Minibinder variants against a Chitinophagaceae polynucleotide kinase

The target is polynucleotide kinase from Chitinophagaceae, with the sequence: MQKYVLLDIDGVMVPASGWKPVELHPDGFYMFNRLAQKNLGRILMETGASVILTTTHRGRYKNDEWREVFRRRFQFAVNVQTIDDVYPKVIARKSFIPQPGTVTCIDSGSKKREHSRFCDVVGWLAMYGENRYVIIDDDTSLDALPAAVKRRWVKTSPAIGLNDEAAEKALTILNEF

The starting minibinder is: PSEEVKRKTDETLKRLKNIMPEYAGLESSRKLLEKITEETEKKGEEVNIQNIVILFMLKIQSQ

In silico complex, binder last:
Amino acid sequence: MQKYVLLDIDGVMVPASGWKPVELHPDGFYMFNRLAQKNLGRILMETGASVILTTTHRGRYKNDEWREVFRRRFQFAVNVQTIDDVYPKVIARKSFIPQPGTVTCIDSGSKKREHSRFCDVVGWLAMYGENRYVIIDDDTSLDALPAAVKRRWVKTSPAIGLNDEAAEKALTILNEF
Amino acid sequence: PSEEVKRKTDETLKRLKNIMPEYAGLESSRKLLEKITEETEKKGEEVNIQNIVILFMLKIQSQ
């Protein structure tokens, strides 16, 4: 039984700040918030979980490059892959006017897709949802997740990110379910 | 529905259990999944479980 963290970066590892730019690591990617980094490190060390990146930044690097980004910050090897590696892209749909309250998944290549976080997560769950997992993410499109999945979502405040409380919830989810 | 569609629908229902267990046992869910699978095949699109589950959830949310 494998354990997984479906991890966003913005609003989780890199909290939002309206008045100062995000600090860069010497490798050119964002510095992780110090508390969030400590907390993710603890989760990974205690559970042995693999990281599945859901971030909008995921196309910036290949998996081996993402592993180095994480290794430099955590000082241990982190098993990292992007969510794109685990399922085919959602079938593109013709243009239409969605009804209120509907989730629309439109594959536009590298362009941003409306509700793509929801669709990416659901696609992954269809293949790997029998494993233990936690979703750590601030994206409100995940409010549409079914109740059975939503109880495994640690919704962060984008201004705060992965704090001690969120980390304890993530550990509980990974250890009990 | 063809035997191929039935077999793929059975597999999809097993996976749906991970996401929407309350729907996975319903005959209406089976019928909807069969319809989605048939329509995907008629379009010549790849039939894979992830896409069928996503399409199912989009349909449920629309009504």

All structures and binding effects here are computer predictions, not measurements.

1. Three binder residues change: Ile19 to Phe, Glu45 to Leu and Leu58 to Trp. Ile19, in helix 1, lies against target Leu125, Ala126 and Pro146; Glu45, in a loop, touches target Ile91; Leu58, in helix 3, meets target Cys105. The variant shows reduced predicted binding, so the starting design remains the incumbent. No reliable placement on the target emerges. The larger rings may crowd the interface, but the edits cannot be separated.

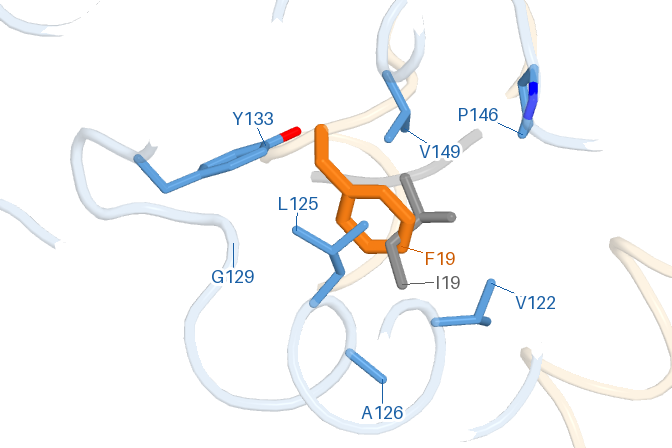
Ile19 to Phe near target Leu125, Ala126 and Pro146, with the old side chain gray, the new one orange and target residues blue. Throughout, dashed lines are the polar contacts of just the one model drawn; a bond that most other predictions lack is treated as absent in the text.

2. The edits are Ile19 to Lys, Ile54 to Ser and Leu58 to Glu. Ile19 and Leu58 make the contacts above, and Ile54, in helix 3, covers target Cys105, Cys119, Val122 and Gly123. The target is predicted to be bound far worse than by the incumbent. The binding geometry is uncertain. Putting charged or polar groups against this largely nonpolar surface probably costs much of the hydrophobic contact.

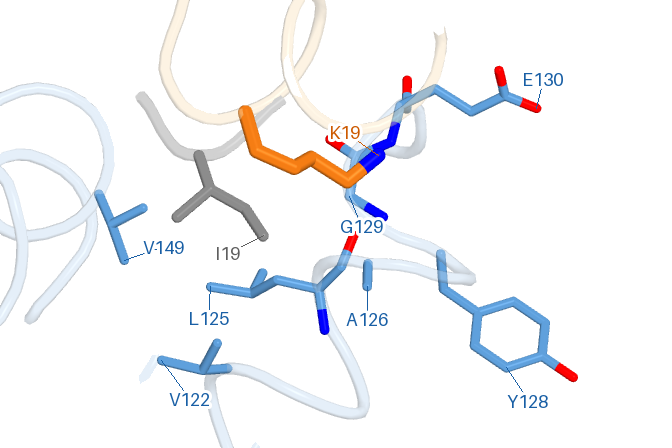
Ile19 to Lys near target Leu125, Ala126 and Glu130, with the variant overlaid on the earlier design's pose.

3. The edit is Asn18 to Phe, in helix 1, where Asn rests against target loop residues Gly129 and Glu130. Predicted affinity turns out higher, and this variant becomes the incumbent. Phe18 keeps the same partners, and binder Glu45 gains a salt bridge to target Arg93. A flat ring probably covers the exposed backbone around the glycine better than a small amide does.

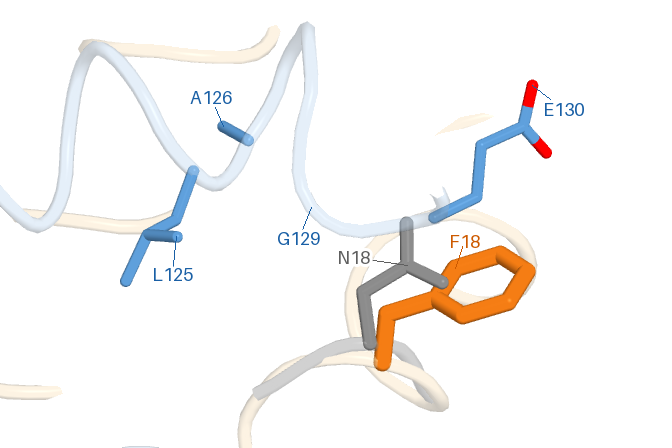
Asn18 to Phe beside target Gly129 and Glu130.

4. The edit is Glu4 to Phe, at a helix 1 position with no lasting hold on the target. The variant shows essentially unchanged predicted binding and is set aside. Phe4 also stays clear of the interface. The salt bridge from binder Glu45 to target Arg93 disappears, which suggests that it contributes little.

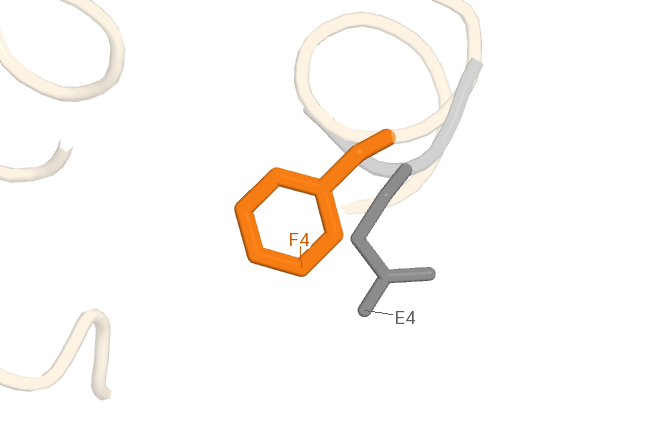
Glu4 to Phe, with no target residue near enough to draw.

5. The edits are Phe18 to Leu, Val53 to Leu and Met57 to Arg. Phe18 covers target Gly129 and Glu130; in helix 3, Val53 touches target Ala126, and Met57 lies on target Phe118, Val122 and Pro146. The target is expected to be bound far worse than by the incumbent. The model finds no dependable arrangement. Burying Arg in a nonpolar patch is a plausible cause, though either Leu could also contribute.

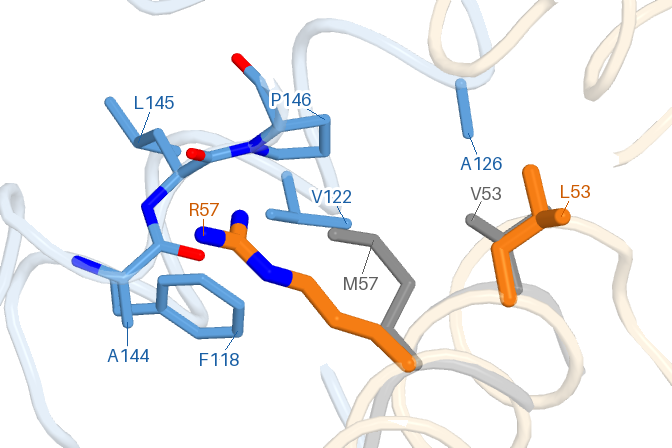
Met57 to Arg and Val53 to Leu near target Phe118, Val122, Ala126 and Pro146, with the variant overlaid on the earlier design's pose.

6. The edit is Phe18 to Tyr, at the ring lying over target Gly129 and Glu130. Predicted affinity turns out about the same, and Phe stays. Tyr18 keeps both partners, while the Glu45 salt bridge to target Arg93 again drops out. The ring seems to be what counts, with the hydroxyl adding nothing evident.

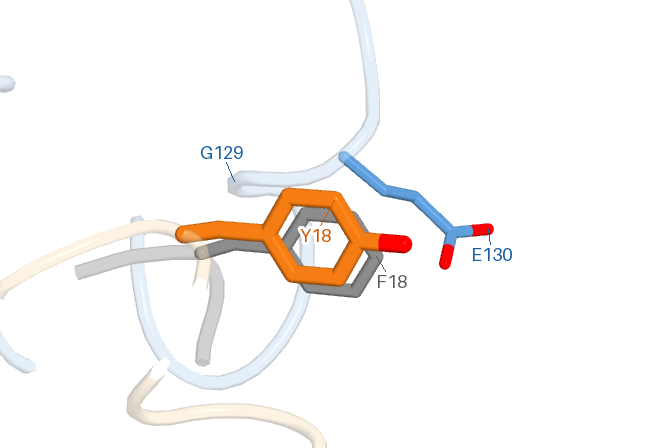
Phe18 to Tyr beside target Gly129 and Glu130.

7. The edit is Gln50 to Pro, near the start of helix 3, where Gln touches target Tyr87, Gly123 and Met127. The variant shows improved predicted binding and becomes the incumbent. The binder repositions, and Pro50 adds target Ala126 to those partners, while the Glu45 salt bridge is lost. Proline is well tolerated in a helix's first turn, and its compact nonpolar ring probably fits the space over target Gly123.

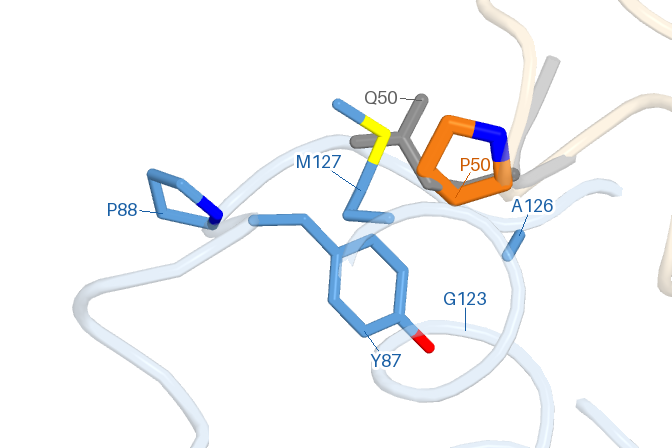
Gln50 to Pro among target Tyr87, Gly123, Ala126 and Met127.

8. The edit is Ile54 to Leu; in the incumbent, Ile54 contacts target Cys119, Val122 and Gly123. The target is predicted to be bound about as well as by the incumbent, so Ile stays. With the binder reseated, Leu54 leaves target Gly123 and adds Cys105 and Phe118. This site apparently accepts either shape of a medium aliphatic side chain.

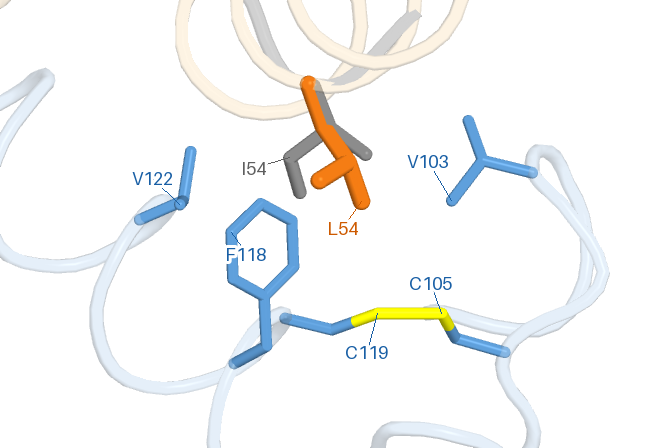
Ile54 to Leu near target Cys105, Phe118, Cys119 and Val122, with the old binder overlaid on the new pose.

9. The edits are Pro21 to Phe, Ile49 to Val and Gln61 to Asn. Pro21, in a loop, touches target Ala148; in helix 3, Ile49 only grazes target Ala126, and Gln61 hydrogen-bonds to the backbone of target Ala144. Predicted affinity turns out far lower, and the edits are dropped. No trustworthy complex is obtained. Asn may be too short for the hydrogen bond, or the loop may need its proline, but neither is tested alone.

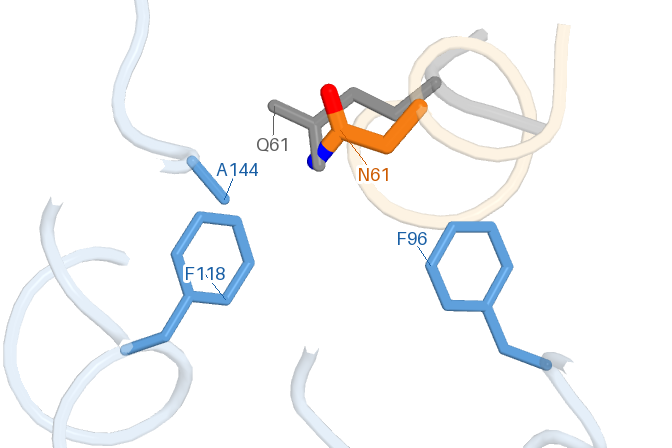
Gln61 to Asn near target Phe118 and Ala144, with the variant overlaid on the earlier design's pose.

10. The edit is Glu45 to Arg, at a loop residue that now makes no persistent target contact. The variant shows about the same predicted binding and is not kept. The binder moves and Arg45 reaches target Phe96. That reversing the charge matters so little suggests a peripheral position.

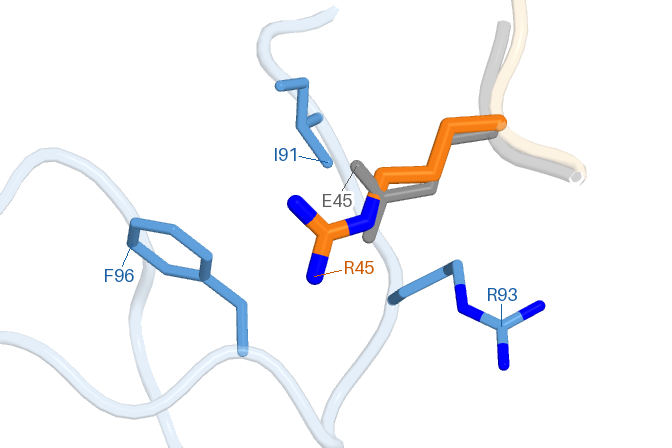
Glu45 to Arg near target Ile91, Arg93 and Phe96, with the old binder overlaid on the new pose.

11. The edit is Leu55 to Lys, at a helix 3 position that does not consistently reach the target. The target is expected to be bound about as well as by the incumbent, which keeps Leu. The binder's placement changes, but Lys55 finds no regular partner either, which is probably why its charge is tolerated.

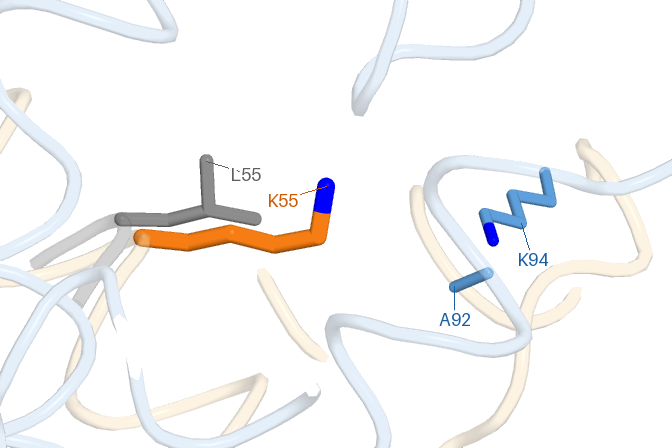
Leu55 to Lys, with target Ala92 and Lys94.

12. The edit is Pro50 to Glu, replacing the ring that sits against target Tyr87, Gly123, Ala126 and Met127. Predicted affinity turns out far lower. In an altered pose, Glu50 keeps target Ala126 and Met127 and adds Pro88, but loses Tyr87 and Gly123. Since the similarly sized, neutral Gln was workable here, the likely problem is a charge in nonpolar surroundings.

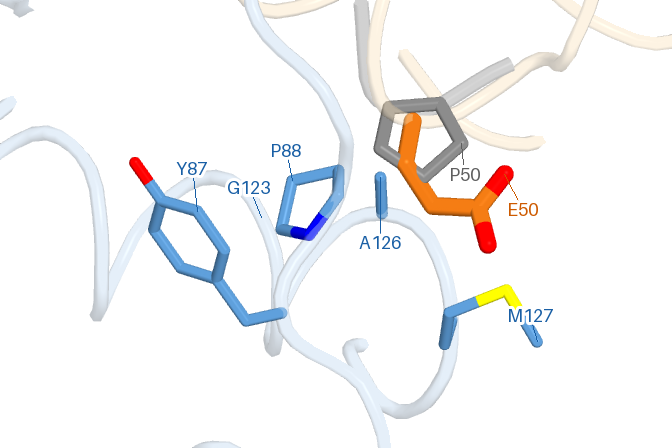
Pro50 to Glu among target Tyr87, Pro88, Ala126 and Met127.

13. The edit is Pro50 to His, starting from the same contacts with target Tyr87, Gly123, Ala126 and Met127. The variant shows greatly reduced predicted binding, and Pro stays. The binder is displaced, and His50 touches target Tyr87, Val90 and Gly123 while losing Ala126 and Met127. A broad polar ring probably fits this space less easily than compact Pro or flexible Gln.

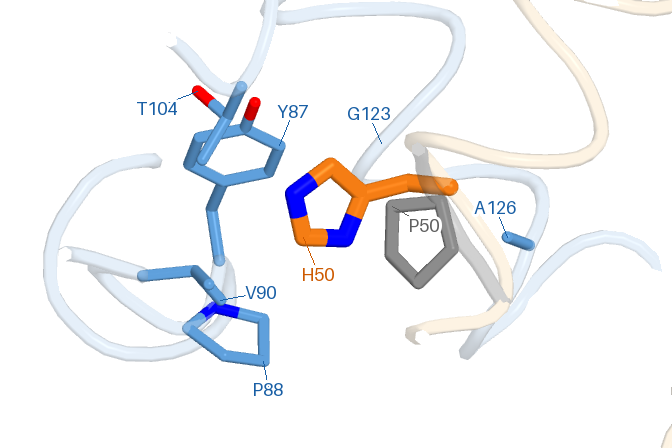
Pro50 to His near target Tyr87, Val90 and Gly123, with the old binder overlaid on the new pose.

14. The edit is Val53 to Gln, where Val rests on target Ala126. The target is predicted to be bound far worse than by the incumbent. Gln53 still touches Ala126, but the binder moves, pulling its Pro50 off target Tyr87 and its Ile54 off target Cys119. The Glu45 salt bridge to target Arg93 returns without compensating. A longer, polar side chain probably keeps helix 3 from seating closely.

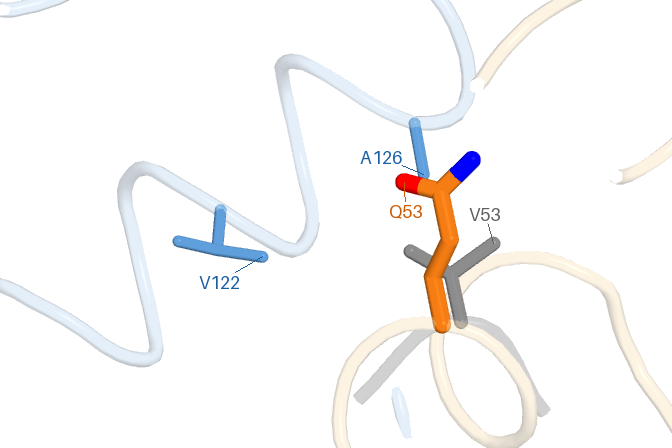
Val53 to Gln beside target Val122 and Ala126.

15. The edits are Glu4 to Phe, Leu55 to Lys and Met57 to Val. Glu4 and Leu55 have no regular target partners, while Met57 lies on target Phe118, Val122 and Pro146. Predicted affinity turns out far higher, and the variant becomes the incumbent with all three edits. Val57 keeps target Phe118 and Pro146, the binder resettles, and its loop residue Asn48 meets target Pro88. Phe4 and Lys55 remain off the interface, and each was neutral alone. That points to the shorter Val, which may let helix 3 sit closer, but Val57 is not tested alone and the combination may matter.

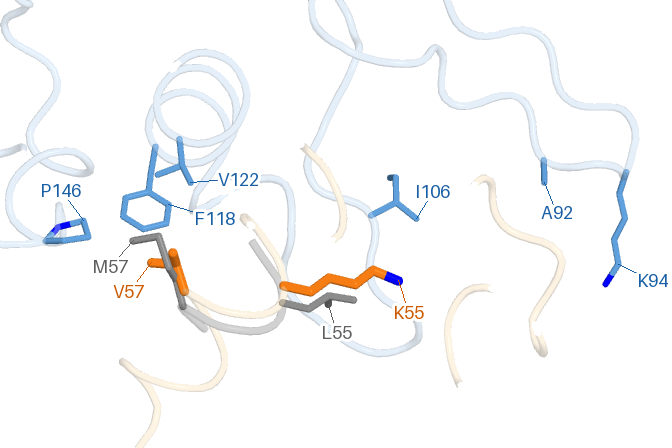
Met57 to Val and Leu55 to Lys, with target Phe118, Val122, Pro146, Ala92 and Lys94.

16. The edits are Gly44 to Tyr, Ile54 to Tyr and Val57 to Tyr. Gly44, in a loop, has no stable target contact; Ile54 now touches target Tyr87, Cys105, Cys119, Val122 and Gly123; Val57 touches target Phe118 and Pro146. The variant shows greatly reduced predicted binding and is dropped. Tyr44 reaches target Val90 and Ala92, and binder residues 41, 43 and 44 form hydrogen bonds with target Arg93. Tyr54 meets target Ser108, Phe118 and Cys119, and Tyr57 adds a hydrogen bond to the backbone of target Ala144. However, binder Arg15 loses its hydrogen bond to the target Met127 backbone, Ile49 leaves target Met127, and Leu58 leaves target Phe118. The rings probably lever the binder out of its close fit, and the new peripheral contacts do not repay the loss.

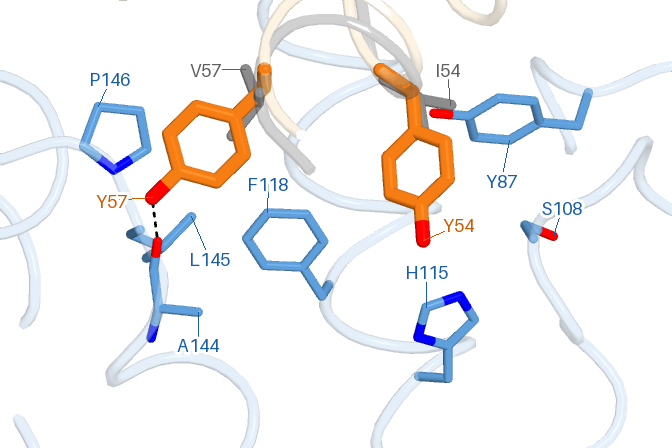
Ile54 to Tyr and Val57 to Tyr near target Ser108, Phe118, Ala144 and Pro146.

17. The edit is Val57 to Tyr alone, replacing the side chain against target Phe118 and Pro146. The target is expected to be bound worse than by the incumbent, so Val stays. Tyr57 keeps both partners, adds target Leu145 and hydrogen-bonds to the target Ala144 backbone. Yet the binder shifts, its Ile19 leaving target Ala126 and its Asn48 leaving target Pro88. Bulk here seems to cost more than the hydrogen bond gains. The milder loss suggests that Tyr44, Tyr54 or both added to the damage in variant 16.

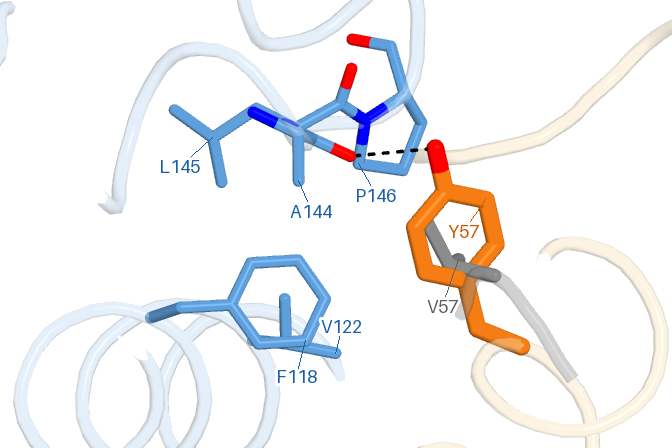
Val57 to Tyr near target Phe118, Ala144, Leu145 and Pro146.

The best design is variant 15, which is predicted to bind far better than the start and has a confidently modelled interface. It carries Glu4 to Phe, Asn18 to Phe, Gln50 to Pro, Leu55 to Lys and Met57 to Val.

Its sequence is: PSEFVKRKTDETLKRLKFIMPEYAGLESSRKLLEKITEETEKKGEEVNIPNIVIKFVLKIQSQ

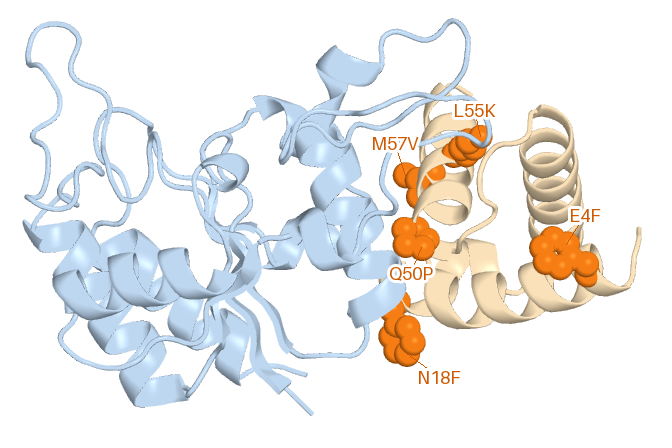
The whole final complex, with the target pale blue, the binder pale orange and side chains that differ from the start shown as orange spheres.

For this target, the predictions favor compact nonpolar side chains along binder helix 3, laid against the target helix that runs through Phe118, Val122, Gly123, Ala126 and Met127. They favor Pro at 50 against target Tyr87 and Gly123, Val at 53 over target Ala126, and Ile or Leu at 54 against target Cys119 and Val122. At 57, between target Phe118 and Pro146, Val does better than Tyr and probably better than Met. In helix 1, they favor Phe or Tyr at 18 over target Gly129 and Glu130.

The best design also retains nonpolar contacts from Ile19, Met20 and Pro21 around target Pro146 and Ala148, from Ile49 to target Met127, and from Leu58 to target Phe118. Its hydrogen bonds run from Arg15 to the backbone of target Ala126 and Met127, and from Gln61 to that of target Ala144. None of these binder residues is varied alone, so their individual requirements are less certain.

The predictions disfavor Glu or His at 50, Gln at 53, Tyr at 57 and, on the evidence of combined edits, charges or large rings elsewhere on the nonpolar face. Single edits at binder positions 4, 45 and 55 make little difference, and contacts around target Arg93 are not worth a poorer fit on the central target helix.